Antibody mutations against a bacterial EndoU nuclease domain-containing protein

The target was a bacterial EndoU nuclease domain-containing protein from Orbaceae.

Target sequence: MDSKIRDPNIRVDKWIGDADVNGVQKGYISVRDPATGKWYKKEAETMFFPEHWSKRQTEMEIKSAFKNSKPHPQYKERWQGTSFSGLKMEGYYKKPNGTGATAWPMYKGNDK

Starting antibody Fv: VH: QVQLQESGPGLVKPSETLSLTCTVSGFSVSNNYWHWVRQAPGKGLEWLGVIRRGGTTKYNTPFTSRLTISVDTSKNQFSLKLSSVTAADTAVYYCARRDRDSLDHWGQGTLVTVSS VL: EIVLTQSPDFQSVTPKEKVTITCRASQSVFPYLHWYQQKPDQSPKLLIKHASILVSGIPSRFSGSGSGTDFTLTINSLEAEDAATYYCQQGLVSPLTFGQGTKLEIK

Modelled complex:
């Protein structure tokens, strides 16, 4: 998935900490409903793949992480994997609609 | 096996403070977002608020002046205080854990009755 | 605040039949729409998250679908144990909100 910053329907309101060693960032965002043009603050934090990844690289990295993935030890509807560049990810086995992201990066700086 | 258990007085007098504690086991309270939801008898679910990892809170608009949610990491608990209660605050109170955007684990609920 | 409106409020259904419950949001919330089941005197139980992701341990007769503002919970072949109240909930925008509930009863 490309950087969320370039999406006209997404803006970052606040970053949570610094990018981790792999370039993963997290933050609170607002989302614009394209039908009404209204902006809404998304409640949950949003994880961002490294800013320098193109859309093509993001797709290839997700594919590689899923190819070698294992079921999440606690949530069987989730998978966990590591991409060929070493970035740890999670996702759902089933997509919501076929155009949304089914994967998200793991932010190591906040993992306890 | 994550488990949540609500505890606190089941009867509170009008104008006093409702105080509840949720004890978390099988998971660290400092590593997630923790919610309070209530349900008046025979009614639907009403979200009260959340305490996020890092300690920031967000409260539903009608409760911003009366509600405090806090965490005690040494006891692995989080708590709710709702001041100046009336009969309208009579409800079953649930604590819940968030999994990303949904509430995947709920306590059993505790009925709090506000009565003279 | 995002208002979620469920339909119907009540439904009396025959076992083995297909049941459909709808939830309409006052703005787009996809995919952050979740479904819960609540039996009498029990806490809510998460059934479906992110519109269509079935939670581990939930019977496969339950499914969810939808996009934008319109979402559906489906029970393909109703079992007696499915008599309960069902709630949709949006997780996109604070404050988090629930639909008013749909009570299913067995005929």
């Amino acid at each position: 998935m490309d950087s969320k910053i370039r999406d006209p329907n997404i803006r970052v309101d606040k970053w949570i900490g610094d990018a981790d060693v792999n370039g993963v960032q997290k933050g609170y965002i607002s989302v614009r409903d394209p039908a009404t043009g209204k902006w809404y603050k998304k409640e949950a934090e949003t994880m961002f793949f490294p800013e320098h990844w193109s859309k093509r690289q993001t797709e290839m990295e997700i594919k590689s992480a899923f190819k070698n993935s294992k079921p999440h030890p606690q949530y069987k509807e989730r998978w966990q994997g590591t991409s060929f560049s070493g970035l740890k990810m999670e996702g759902y086995y089933k997509k919501p609609n076929g155009t949304g992201a089914t994967a998200w990066p793991m932010y190591k700086g906040n993992d306890k | 096996q994550v488990q949540l258990q609500e505890s606190g007085p089941g009867l509170v007098k009008p104008s006093e403070t409702l105080s509840l504690t949720c004890t978390v086991s099988g998971f660290s309270v400092s590593n997630n977002y923790w919610h309070w939801v209530r349900q008046a008898p025979g009614k639907g679910l009403e979200w009260l608020g959340v305490i996020r990892r890092g300690g920031t809170t967000k409260y539903n608009t009608p409760f911003t002046s009366r509600l405090t949610i806090s965490v005690d990491t040494s006891k692995n608990q989080f708590s709710l205080k709702l001041s100046s209660v009336t009969a309208a605050d009579t409800a079953v109170y649930y604590c819940a854990r968030r999994d990303r955007d949904s509430l995947d684990h709920w306590g059993q609920g505790t009925l709090v009755t506000v009565s003279s | 605040e995002i208002v979620l409106t469920q339909s119907p409020d009540f439904q009396s259904v025959t076992p083995k039949e297909k049941v459909t419950i709808t939830c309409r949001a006052s703005q787009s919330v996809f995919p952050y729409l979740h479904w819960y089941q609540q039996k009498p005197d029990q806490s809510p139980k998460l059934l479906i998250k992110h519109a269509s992701i079935l939670v581990s341990g939930i019977p496969s007769r339950f499914s969810g679908s939808g996009s934008g503002t319109d979402f559906t919970l489906t029970i393909n072949s109703l079992e007696a144990e499915d008599a309960a109240t069902y709630y949709c909930q949006q997780g996109l925008v604070s404050p988090l909100t629930f639909g008013q509930g749909t009570k299913l009863e067995i005929k």

All structures and effects on binding described here were computed, and none was tested by experiment.

The first round tried H:R100P in CDR-H3, where the arginine had rested against the target's Trp104. (H: and L: mark the antibody's heavy and light chains, each numbered sequentially; residues without a prefix are the target's.) Predicted affinity fell, and the starting design remained the current lead. Proline only grazed Arg78 and Tyr92, and neighboring H:Asp99 stopped packing against Tyr75. The loss of a long side chain against the tryptophan ring, perhaps with a stiffer loop, probably outweighed contacts gained elsewhere.

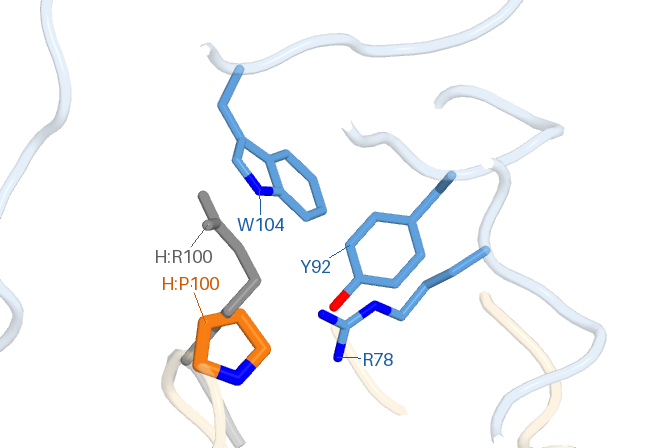
H:R100P, with the old side chain in gray, the new one in orange, and target residues Arg78, Tyr92 and Trp104 in blue. Throughout, dashed lines are the polar contacts of just the one model drawn; the text counts only contacts that most of the models share.

Round two introduced L:V55D in CDR-L2, replacing a valine that had only brushed Glu77. The variant scored above the start and became the current lead. The aspartate sat near Glu77, a pairing of like charges that would ordinarily repel, so its own contacts did not explain the gain. Elsewhere, L:Ser52 gained a possibly helpful hydrogen bond to the Pro96 backbone, while H:Asp99 lost its packing against Tyr75.

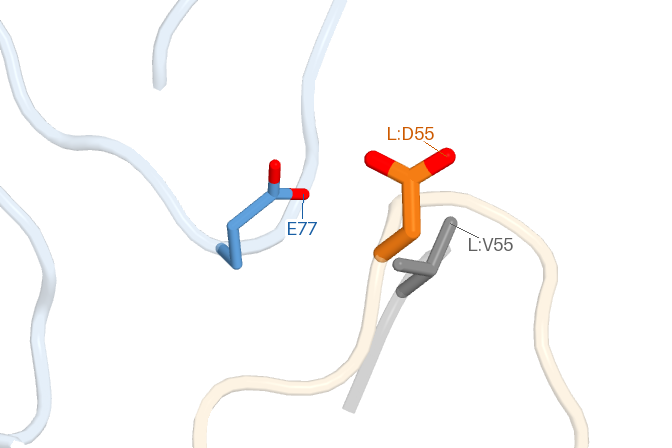
L:V55D beside the target's Glu77.

In round three, L:V93Q replaced a CDR-L3 valine that lay against Tyr40. The calculation disfavored it relative to the current lead. Glutamine kept that contact, packed against Lys41 and hydrogen-bonded to its backbone. However, L:Gln27 lost its hydrogen bond to Tyr40, and L:Phe30 and L:Pro31 left Pro96, the phenylalanine settling against Val31, Arg32 and Asp33. The longer side chain may have cost more by disturbing CDR-L1 than it gained locally.

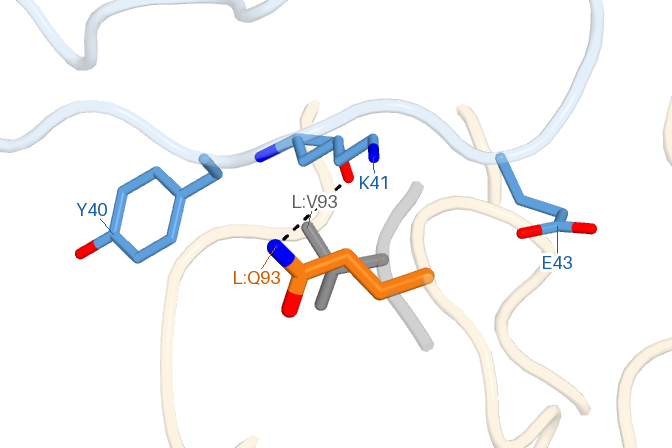
L:V93Q with target residues Tyr40, Lys41 and Glu43.

Round four tested L:S52N in CDR-L2. The serine had hydrogen-bonded to Lys94 through its own backbone, and also to the backbone of Pro96. Predicted affinity was essentially unchanged, and serine was retained. Asparagine bonded to the backbones of Lys95 and Pro96 and leaned on the proline, apparently an even exchange of polar contacts along this target loop.

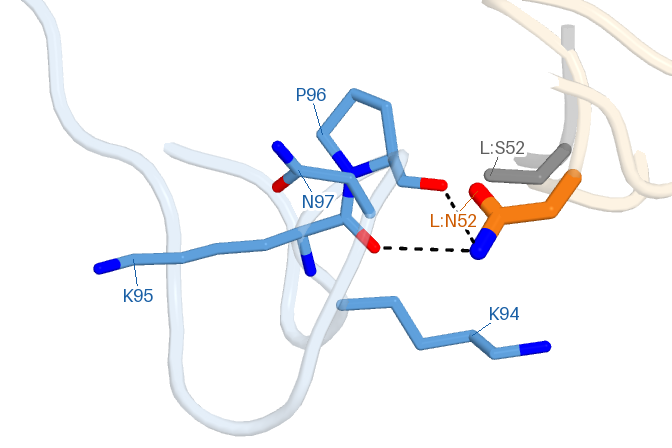
L:S52N near the target's Lys94, Lys95, Pro96 and Asn97.

Next came H:D99T, at a CDR-H3 aspartate that formed a salt bridge with Arg78. This variant was a poorer predicted binder than the current lead. Threonine made only marginal contact with the arginine. Its neutral hydroxyl could not supply the charge attraction of a carboxylate, which was the likely cause.

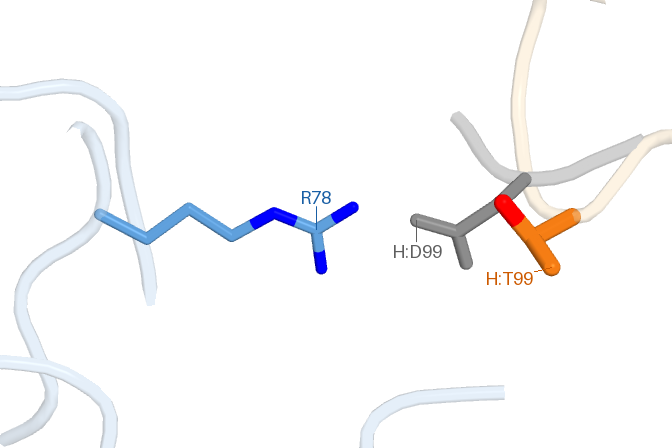
H:D99T and the target's Arg78.

Round six made the neighboring mutation H:R98K, where arginine had formed a salt bridge with Glu43 and packed against Ala44. The result scored below the current lead. Lysine scarcely reached either residue, despite carrying the same charge. The site seemed to need arginine's greater reach and its flat guanidinium group, which is well shaped to pair with a carboxylate.

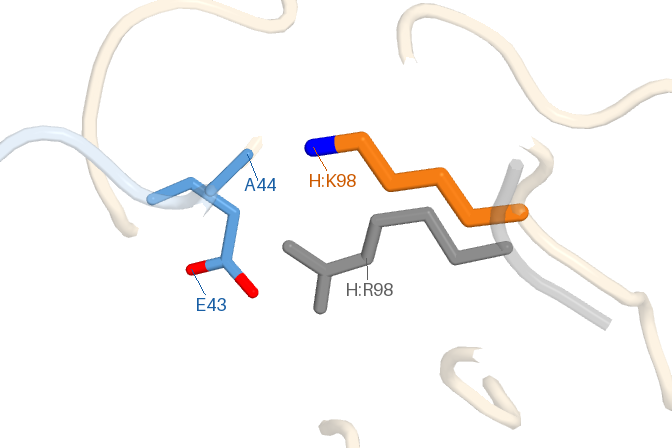
H:R98K with target residues Glu43 and Ala44.

In round seven, H:Y33S replaced a CDR-H1 tyrosine that hydrogen-bonded to Tyr28 and Glu45 and lay against Ala44 and Glu45. Predicted affinity rose, and the mutation joined L:V55D in the current lead. Serine made no lasting contact with the target, but H:Arg52 now packed against Tyr28, H:Lys58 formed a salt bridge with Glu43, and L:Gln27 hydrogen-bonded to Lys38, although L:Phe30 left Pro96. Removing the bulky ring may have let other residues settle more favorably, suggesting that even a well-connected side chain could be in the way.

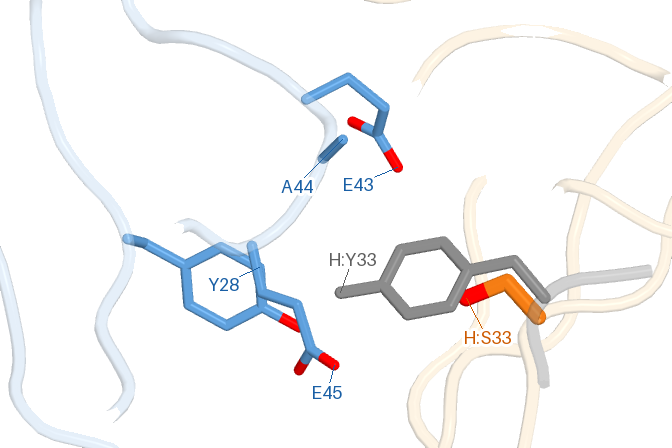
H:Y33S with the target's Tyr28, Glu43, Ala44 and Glu45.

Round eight tried H:R98E, at the arginine that still paired with Glu43 and touched Ala44. By the model, this variant was less likely to bind than the current lead. Glutamate kept the Ala44 contact but lost the salt bridge, and H:Lys58 and L:Ser94 also lost their bonds to Glu43. Together with the lysine result, this suggested that neither packing nor positive charge alone could replace arginine's pairing with Glu43.

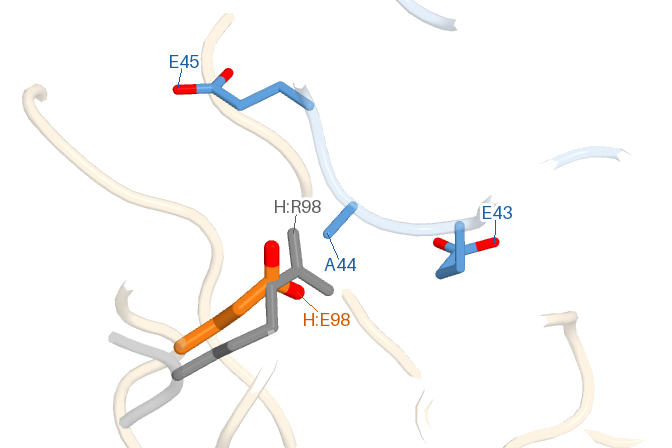
H:R98E near target residues Glu43, Ala44 and Glu45.

The mutation in round nine was L:L54N, at a CDR-L2 leucine that only skimmed Glu77. It scored about level with the current lead and was not kept. Asparagine's contact with Glu77 was just as faint, so the switch from a hydrophobic to a polar side chain probably had little to act on.

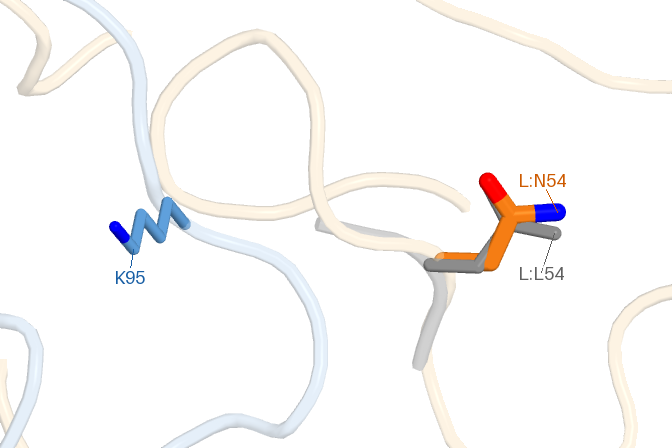
L:L54N with the target's Lys95.

Round ten introduced H:G54T in CDR-H2, where glycine had made no consistent target contact. The calculation favored this mutation, and it was carried into the current lead. Threonine packed against Ile16, while the salt bridge between H:Lys58 and Glu43 disappeared. Threonine's methyl group plausibly covered hydrophobic surface that glycine, lacking a side chain, could not reach.

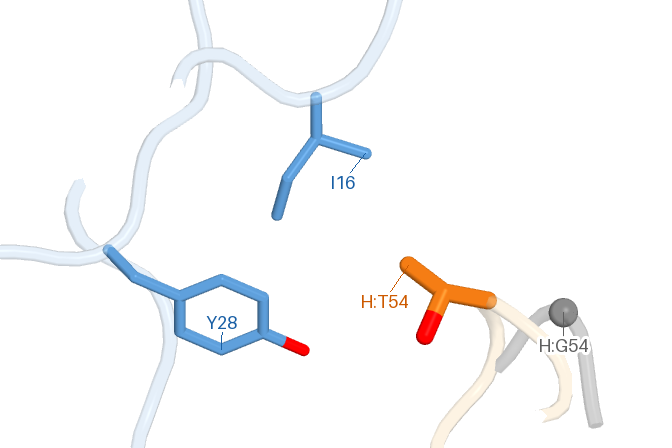
H:G54T with target residues Ile16 and Tyr28.

In round eleven, L:L54V again changed the leucine at the fringe of Glu77. Predicted affinity held about steady, and the current lead kept its leucine. Valine also made only glancing contact. With leucine, asparagine and valine faring alike, this side chain appeared to matter little to the interface.

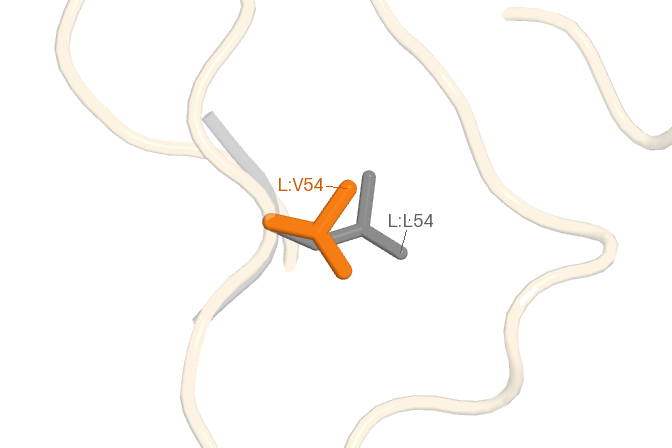
L:L54V, with no target residue close enough to be drawn.

Round twelve tested L:S94D, at a CDR-L3 serine that hydrogen-bonded to Glu43. Predicted affinity fell sharply. The aspartate pressed against Glu43, placing negative charges side by side. H:Arg52 traded its salt bridge with Glu43 for a hydrogen bond to that residue's backbone, and L:Gln27 lost its bond to Lys38. Replacing a hydrogen-bond donor with a repelling charge probably upset the network around Glu43.

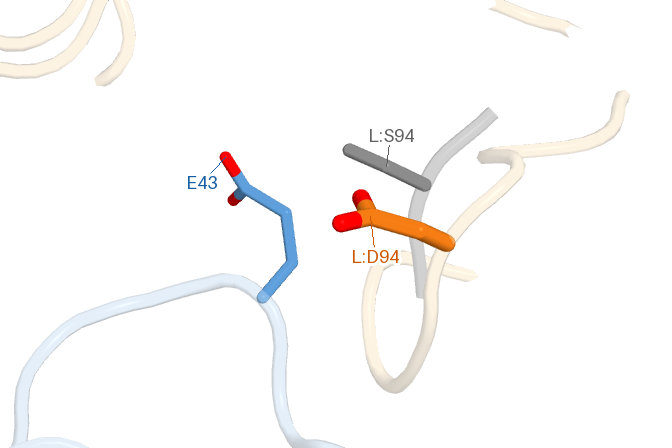
L:S94D beside the target's Glu43.

Round thirteen brought L:P31N, in CDR-L1, where the proline had no stable contact with the target. The calculation had no real preference, so proline stayed. Asparagine likewise found no steady partner, and the adjacent L:Phe30 lost its contact with Arg32, apparently at little cost.

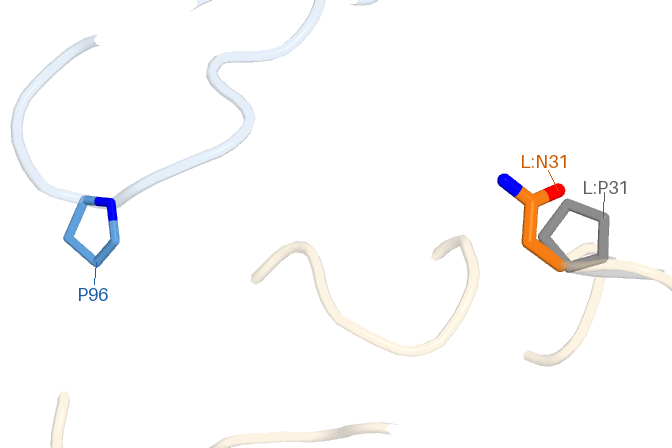
L:P31N with the target's Pro96.

In round fourteen, L:L92V shortened a CDR-L3 leucine that packed against Tyr40 and Lys42 and shared a backbone-to-backbone hydrogen bond with Glu43. The variant scored below the current lead. Valine preserved the backbone bond and the Lys42 contact but no longer reached Tyr40. L:Phe30 also came away from Val31 and Arg32, and L:Gln27 lost its bond to Lys38. Leucine's extra length likely both covered the tyrosine and supported CDR-L1.

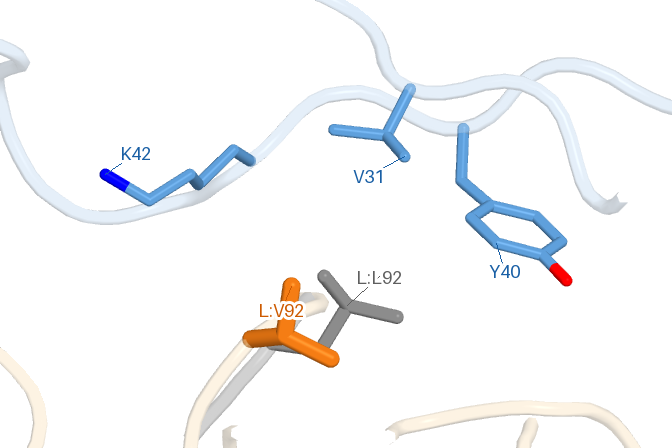
L:L92V with target residues Val31, Tyr40 and Lys42.

Round fifteen tried L:V93T, at the valine resting on Tyr40. This was about as good a predicted binder as the current lead, which stayed unchanged. Threonine exchanged the Tyr40 packing for a hydrogen bond to the Lys41 backbone, and L:Ser56 lost its packing against Tyr75. Since the disfavored glutamine had also bonded to that backbone, the compact, branched shape shared by valine and threonine seemed the more important feature.

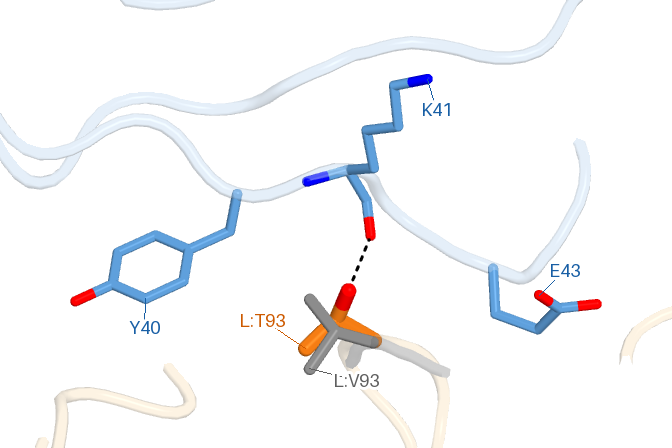
L:V93T near the target's Tyr40, Lys41 and Glu43.

Round sixteen made the framework mutation L:K49V. The lysine had lain against Glu77 and Tyr92 and formed a salt bridge with Glu77, while sitting near the like-charged Arg78. By the model, the variant was far less likely to bind. Valine retained only a faint touch on Tyr92, and new contacts from H:Asp104 to Tyr75 and from L:Leu96 to Glu43 did not compensate. Lysine's long stem and charged tip were apparently worth much more than any repulsion from Arg78.

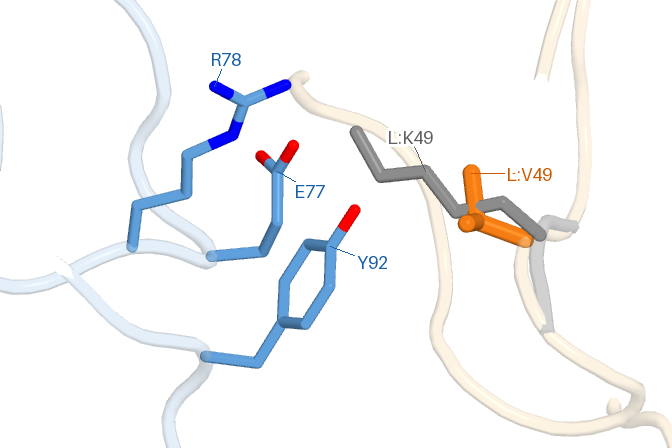
L:K49V with target residues Glu77, Arg78 and Tyr92.

In round seventeen, L:I53L replaced a CDR-L2 isoleucine that packed against Glu77 and Tyr92. The calculation disfavored the mutation, and it was dropped. Leucine kept the Tyr92 contact but packed against Lys94 in place of Glu77. Because these side chains are isomers, the difference probably came from where they branch and how that shape fitted the surface.

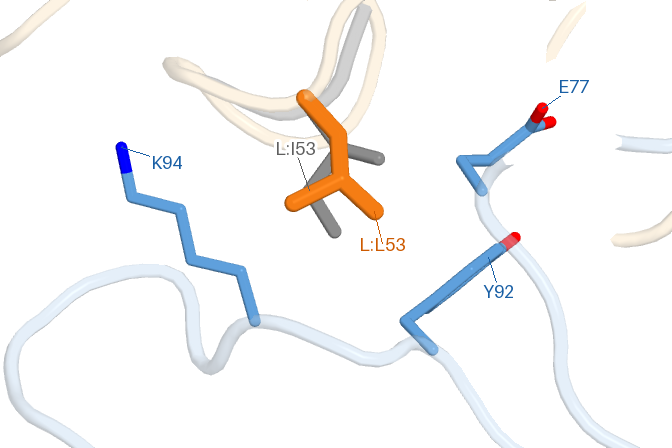
L:I53L with the target's Glu77, Tyr92 and Lys94.

The best design overall combined L:V55D, H:Y33S and H:G54T. It was a far better predicted binder than the start, and its interface was modeled with confidence.

Final antibody Fv: VH: QVQLQESGPGLVKPSETLSLTCTVSGFSVSNNSWHWVRQAPGKGLEWLGVIRRTGTTKYNTPFTSRLTISVDTSKNQFSLKLSSVTAADTAVYYCARRDRDSLDHWGQGTLVTVSS VL: EIVLTQSPDFQSVTPKEKVTITCRASQSVFPYLHWYQQKPDQSPKLLIKHASILDSGIPSRFSGSGSGTDFTLTINSLEAEDAATYYCQQGLVSPLTFGQGTKLEIK

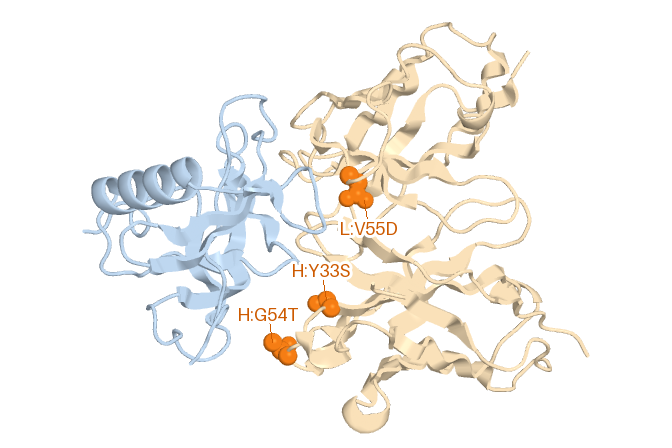
The whole final complex, with the target in pale blue, the antibody in pale orange, and side chains that differ from the start as orange spheres.

Taken together, the predictions favored a binder that matched the target's charged residues with partners of the right reach. Around Glu43, that meant H:Arg98, H:Arg52 and the neutral hydrogen-bonding L:Ser94. At Glu77 and Arg78, it meant L:Lys49 and H:Asp99, respectively. The largest predicted losses came from placing an acid at L:94 and a short hydrophobic residue at L:49, and even lysine was disfavored at H:98. The preference for L:Asp55 near Glu77 was an exception that charge matching did not explain.

For packing, the predictions favored H:Arg100 over proline against Trp104, L:Leu92 over valine against Tyr40 and Lys42, and L:Ile53 over leucine against Glu77 and Tyr92. They also favored a compact, branched residue at L:93, threonine at H:54 to reach Ile16, and a small serine in place of the bulky tyrosine at H:33. L:54 and L:31 tolerated the substitutions tried, whereas at H:98, L:53 and L:92 the predictions favored avoiding even the chemically similar replacements.